The target is a Cro/Cl family transcriptional regulator from Deinococcaceae.

Target sequence: MESRRSEILSLVHQHGELPVAELSKLLGVSEVTVRSDLKALAEAGQVRRARGSVRPPLELRRESPLEQTRHEHSAAKRRIGRAAAALVRDGETVFLDVGSTTTEVARALSPTLQGVTVVTNGLNIALELERLSGVRVIVTGGTLRPLQHSLVSPYALDVLKHIHADRLFLGCNGVHPEHGVTNANHEEAEVKRLMVAQAREVVVVADHSKLGQVSRAHIAPIGGVTTLITNRRGPEPPAELDGALREMCLV

Starting nanobody, numbered sequentially along the chain: EVQLVESGGGLVQPGGSLRLSCAASGFPNFLLVGIGWVRRAPGKGEELVAYIVLVIDETDYADSVKGRFTISADISKNTAYLQMNSLRVEDTAVYYCAKVLSVSSGKFSHWGQGTLVTVSS

This is the structural model for those sequences.
Amino acid sequence: MESRRSEILSLVHQHGELPVAELSKLLGVSEVTVRSDLKALAEAGQVRRARGSVRPPLELRRESPLEQTRHEHSAAKRRIGRAAAALVRDGETVFLDVGSTTTEVARALSPTLQGVTVVTNGLNIALELERLSGVRVIVTGGTLRPLQHSLVSPYALDVLKHIHADRLFLGCNGVHPEHGVTNANHEEAEVKRLMVAQAREVVVVADHSKLGQVSRAHIAPIGGVTTLITNRRGPEPPAELDGALREMCLV
Amino acid sequence: EVQLVESGGGLVQPGGSLRLSCAASGFPNFLLVGIGWVRRAPGKGEELVAYIVLVIDETDYADSVKGRFTISADISKNTAYLQMNSLRVEDTAVYYCAKVLSVSSGKFSHWGQGTLVTVSS
């Protein structure tokens, strides 16, 4: 199974897009078996599925829509979200940033929470939180970015500058020991920088694919991160990252 | 300052039991910490005996101790425990608790000072 999945990755890397039928022939297994392997590889972000074929991962030079990224590494994001949500205590004020991983944090918040205030610039996140009677939601307002359902400057900043949070759950496109936490979109990064400045604890939630990556817009130096919550997945990311962080949690 | 402090080691006869404690301090969020017990017997390398990550309710054990050892934790006391039952002479070692960074690559940090467990007649 692991050896077969490694062979699939090699073939896809070498040939680009390959039909499922051709993979079945090359590997000597049924198409059902190939599709099962491709599902696992796609969930891990190592391939992209197309109708009847498989492709290498996209090189992400541009921001992907939230609806697409929600299906990438979804099991890992759910585990990260559950771990992050468990940190929230009654009576806290929490900033909840935008993104598919922070959406899983919102989904995992306990229905037993009382007296919690969540401040968010994510429209989808605000809707997720409506189920929680013990959570007061403040939506920042701002100019809507449809790709991420995020509200950005100038008005998002006006709200955030008046609020201090016990904890920020921060999404990102990259976490790097030297270049810090980075984002693909500059306007989102501006909002995220203010959230970092206004929060007592900064908890970065990022699946393994973000580790060691650098994107165009700076959010925070690595020393400004209290905790990184990421998923376990084979070999450890660069050792410098753990040495640069106060706390790293692998879930 | 992050610290892990072990206690509970000692001398025990084969078939006996001991409970090791690992008291943690200085971690921002103990619930998120992966705590592992690693042992080093004389003349031998390190062996990860057990680990726990409380927030996801995950535990695992070395094959050599499965069924005999149980790892647990008490969040209110910031303490992890290793219950060692049916002890054998080959369990004799210095036992360390450490923060687990990677099980597969054997990476740990914030090592405790160790507590000696001796199993002999």

Every structure and outcome here is a computed prediction, not a laboratory measurement.

## Candidate 1

Problem: What happens with N29P in the binder's CDR1 loop and S104N in CDR3?

Solution: The pair is predicted to diminish binding. N29 lay against target L87 and hydrogen-bonded to T227 and E247, while binder S104 had no lasting contact. The candidate cannot be placed reliably. Proline lacks both a polar side chain and a backbone NH, making it the likelier cause.

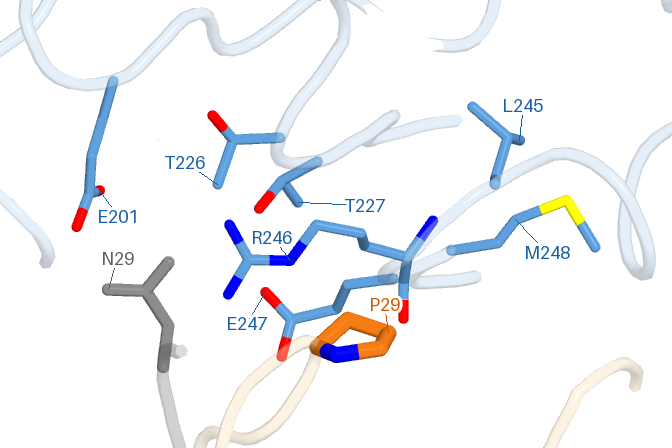
N29P overlaid on the parent pose near target T227 and E247, with the old side chain gray, the new one orange and target residues blue. Each close-up shows one of several predicted models, with close polar atoms joined by dashes; a bond that most other predictions lack is treated as absent in the text.

## Candidate 2

Problem: How do Y51E and E58R, both in CDR2, affect the starting sequence?

Solution: They are predicted to destabilize the complex. Binder E58 formed a salt bridge with target R232, which Y51 only grazed. No clear binding mode emerges, perhaps because the charge reversal at 58 turns attraction into repulsion.

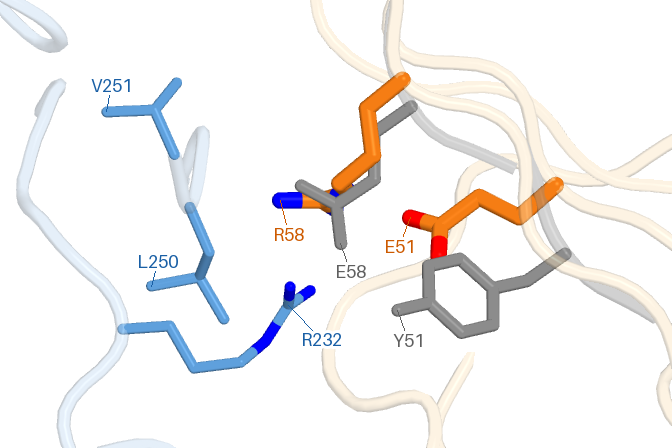
E58R and Y51E beside target R232, L250 and V251.

## Candidate 3

Problem: What about L32Q in CDR1, V55F in CDR2, and L101Y and S102G in CDR3?

Solution: This set is predicted to be damaging. L32 sat in a hydrophobic patch of target A83, L87, I229 and C249. Binder V55, L101 and S102 touched target A83, D242 and E236, respectively. Polar glutamine may suit that patch poorly, but the new arrangement is uncertain.

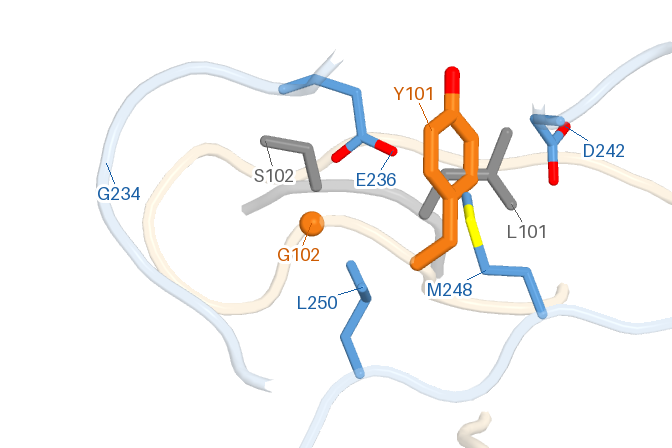
L101Y and S102G on the parent pose, near target E236, D242 and L250.

## Candidate 4

Problem: What follows from S104E and K107Y in CDR3?

Solution: Together they are predicted to boost binding greatly, and this becomes the parent sequence. K107 rested on target E236, whereas Y107 lies against P237, A239 and D242 and hydrogen-bonds to D242. Position 104, previously unengaged, now meets target P235. Elsewhere, binder L101 gains target P237 and L250, and N29 gains a hydrogen bond to target R167.

Tyrosine plausibly fits because its ring covers proline and alanine while its hydroxyl can bond to aspartate, though neither change is tested alone.

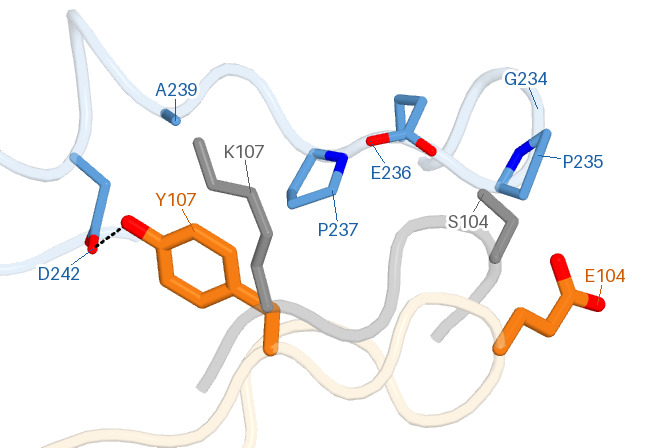
K107Y and S104E with target P235, P237, A239 and D242.

## Candidate 5

Problem: How does the new parent respond to P28N and N29K in CDR1, E58D in CDR2 and S105K in CDR3?

Solution: Binding is predicted to diminish sharply. P28 leaned on target T226 and E247, N29 bonded to target R167, T227 and E247, and E58 paired with target R232. Binder S105 made only glancing contact. Lysine at 29 might repel R167, and the shorter aspartate might miss R232, but there is no dependable structure to check.

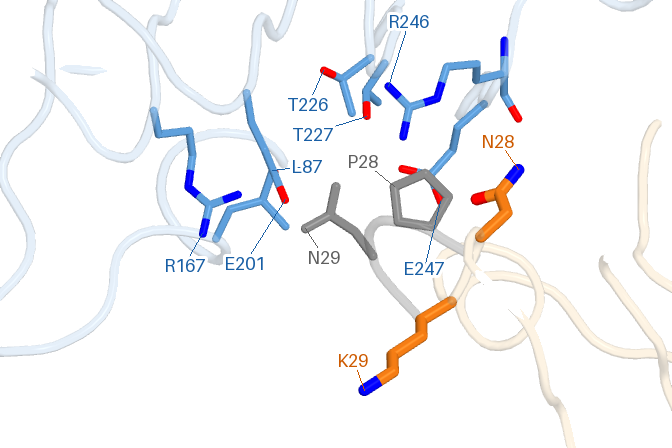
N29K and P28N on the parent pose, near target R167, T226 and E247.

## Candidate 6

Problem: What do F27E, N29Y and L32D in CDR1 do alongside I56W in CDR2?

Solution: They are predicted to destabilize the complex severely, leaving its geometry unresolved. L32D brings a charge to the target's hydrophobic L87, I229 and C249, and F27E puts an acid near target E247. Both look costly. The changes also replace the hydrogen-bonding amide of N29 and enlarge I56, which touched target V251.

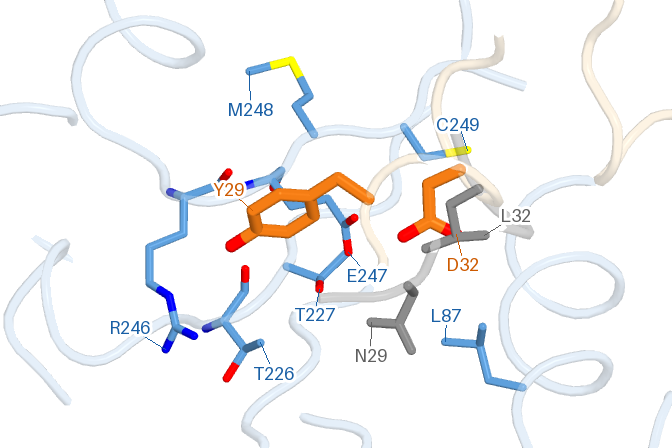
N29Y and L32D on the parent pose, near target L87, E247 and C249.

## Candidate 7

Problem: Suppose N29Y and L32V in CDR1 come with V53D in CDR2 and S105Y in CDR3. What then?

Solution: The combination is predicted to be highly damaging, and the binder finds no convincing placement. V53 and S105 only brushed the target, while N29 and L32 were closely engaged. Valine may be too short to fill leucine's place against target L87, I229 and C249, although any of the changes could contribute.

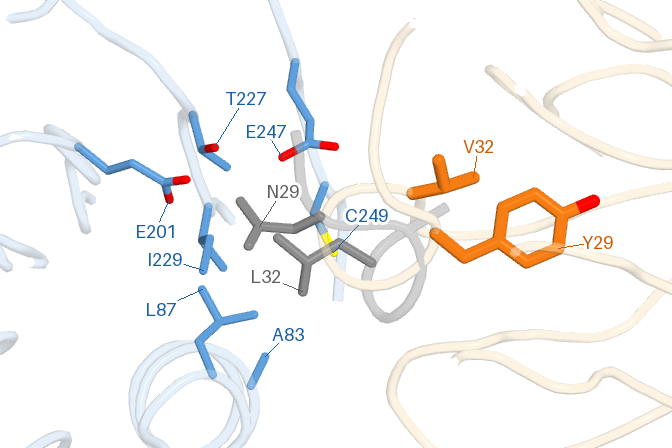
N29Y and L32V on the parent pose, near target L87, I229 and C249.

## Candidate 8

Problem: What is the effect of N29H and L31R in CDR1 with S102D and G106R in CDR3?

Solution: These changes are predicted to diminish binding. H29 keeps most of asparagine's contacts but bonds to target E201 instead of R167. R31 nearly loses the contact leucine had with target A86, and R106 finds no steady partner.

D102 trades serine's contacts with target P235 and P237 for a salt bridge to R232. Meanwhile, binder E58 loses its own bridge to R232, and E104 leaves P235. The new charge pair may simply displace an existing one.

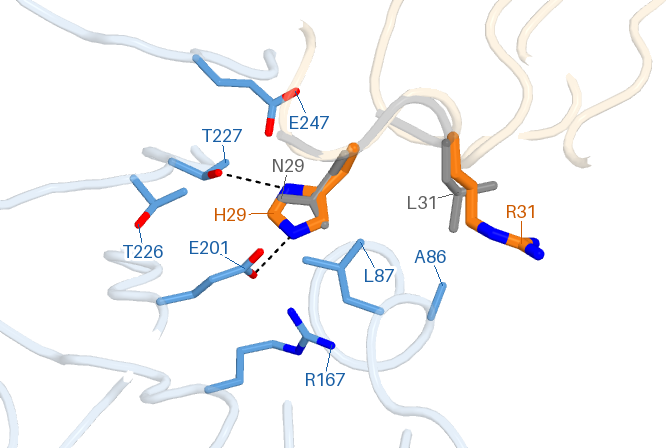
N29H and L31R with target A86, L87, E201 and E247.

## Candidate 9

Problem: Where do V33N in CDR1, V53I and I56F in CDR2, and G106R in CDR3 lead?

Solution: The set is predicted to be advantageous, and all four enter the parent sequence. Where I56 touched target V251, F56 lies against the target helix at R79, R82 and A83. An aromatic ring can stack on arginine side chains, which may help. N33 turns a marginal contact with target E247 into a hydrogen bond, while I53 and R106 make little or no contact.

Neighbors adjust too. Binder E58 switches its salt bridge from target R232 to R79, and binder K99 exchanges a bridge with target D242 for a bond to the M248 backbone. L32 regains target A83, while N29 loses its side-chain bond to E247. No single change can claim the gain.

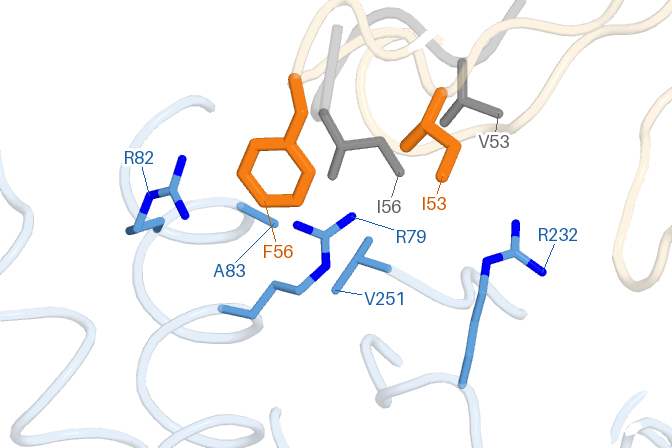
I56F and V53I with target R79, R82, A83 and R232.

## Candidate 10

Problem: How does this parent fare with P28T and N29Y in CDR1?

Solution: The pair is predicted to destabilize the complex. Y29 keeps target L87 and R167 and adds V203 and E201, though it now touches T227 without a hydrogen bond. T28 replaces proline's packing against target T226 and E247 with a backbone bond to E247. In CDR3, S102 and S105 lose their bonds to target P235, and S102 leaves P237. Local gains may come at the price of shifting another loop.

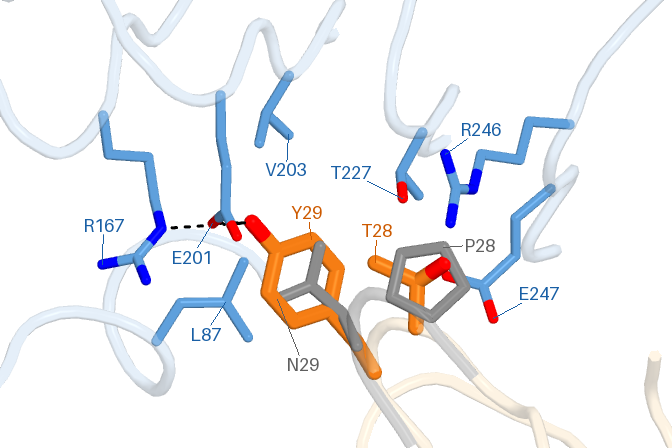
N29Y and P28T with target R167, E201, V203 and E247.

## Candidate 11

Problem: What comes of N29I in CDR1 plus L101V, S105T and Y107R in CDR3?

Solution: They are predicted to diminish binding steeply, with no trustworthy pose. L101 nestled against target P237, D242, M248 and L250, sharing P237 and D242 with binder Y107. Shortening the leucine and removing the ring probably undermines that cluster. Isoleucine also cannot make the side-chain hydrogen bonds of N29.

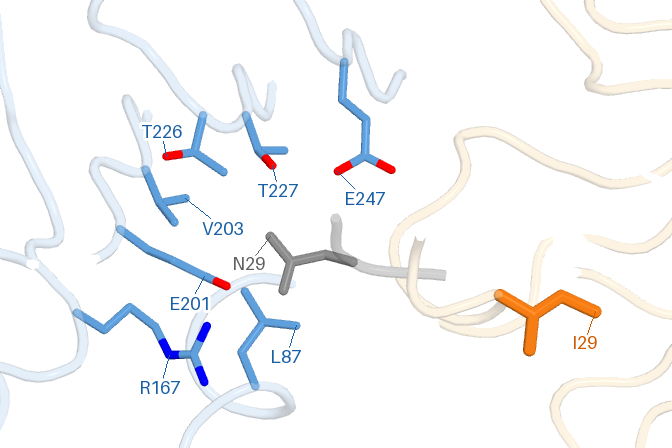
N29I on the parent pose, near target L87, R167 and T227.

## Candidate 12

Problem: What if only CDR3 changes, through K99G and S105V?

Solution: This is predicted to be very damaging. Both original side chains hydrogen-bonded to the target backbone, K99 at M248 and S105 at P235. Neither replacement has a polar side chain, which may explain why the binder no longer settles into a clear position.

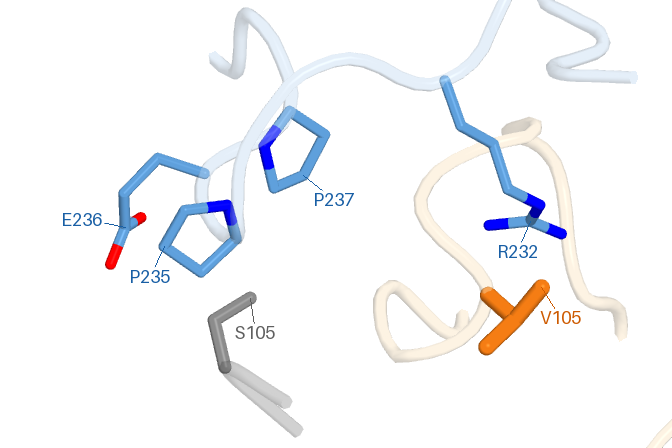
S105V on the parent pose, near target P235, E236 and P237.

## Candidate 13

Problem: How does N29Y in CDR1 combine with F56W in CDR2?

Solution: The two are predicted to destabilize the complex greatly, and the new contacts are uncertain. Tryptophan may be too bulky for phenylalanine's place on target R79, R82 and A83. The milder loss when N29Y accompanies P28T supports this reading without proving it.

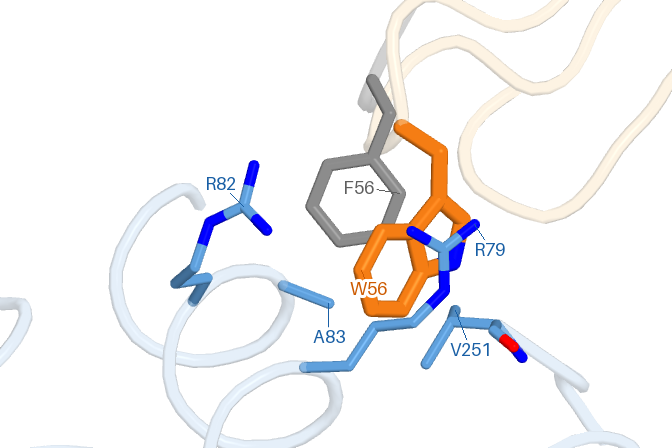
F56W on the parent pose, near target R79, R82 and A83.

## Candidate 14

Problem: What results from F27V, N29G and L31W in CDR1 with F56T in CDR2?

Solution: Binding is predicted to diminish markedly, and no reliable arrangement appears. Glycine removes the side chain that bonded to target R167 and T227, while threonine removes the ring lying on the target helix. Tryptophan might also crowd target A86, where L31 rested. These effects cannot be separated.

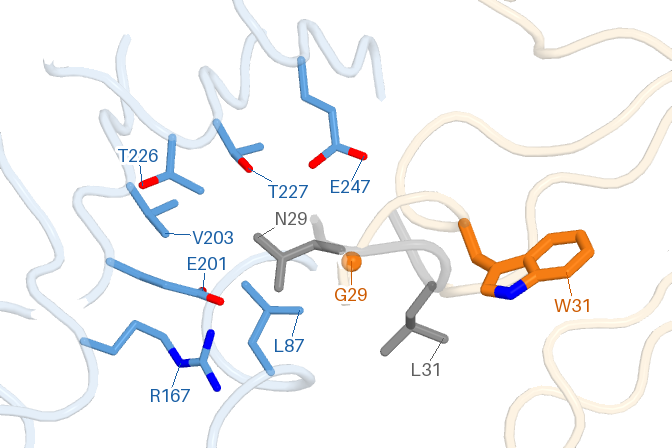
N29G and L31W on the parent pose, near target L87, R167 and T227.

## What the predictions favor

The best design is candidate 9, which carries V33N, V53I, I56F, S104E, G106R and K107Y and is predicted to bind far better than the start.

Final sequence: EVQLVESGGGLVQPGGSLRLSCAASGFPNFLLNGIGWVRRAPGKGEELVAYIILVFDETDYADSVKGRFTISADISKNTAYLQMNSLRVEDTAVYYCAKVLSVESRYFSHWGQGTLVTVSS

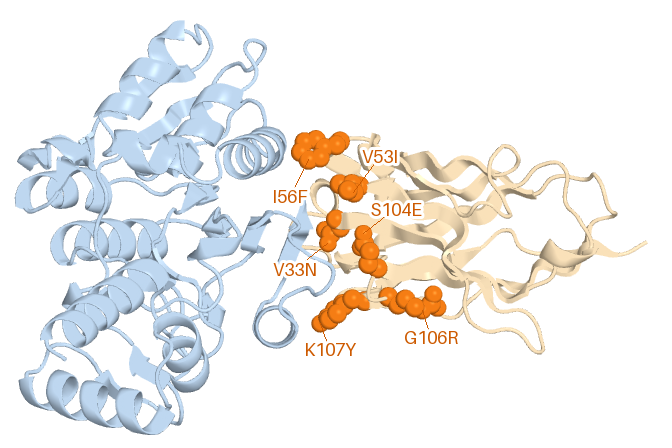
The final complex, with the target pale blue, the binder pale orange and side chains that differ from the start as orange spheres.

In CDR1, the predictions favor proline at 28, leucines at 31 and 32 for the hydrophobic surface around target A86 and L87, and compact hydrogen-bonding asparagines at 29 and 33. Every candidate replacing N29 fares worse, though always with other changes present.

In CDR2, they favor phenylalanine at 56 against the target helix and glutamate at 58 within reach of a target arginine. In CDR3, they favor leucine at 101 and tyrosine at 107 around target P237 and D242. Binder K99, S102 and S105 supply polar groups for the target backbone, and E104 rests on target P235.

Because the changes come in groups, the cautions are inferences: avoid polar or shorter residues at 32, tryptophan at 56, a positive charge at 58, and new contacts that cost CDR3 its hydrogen bonds to the target backbone.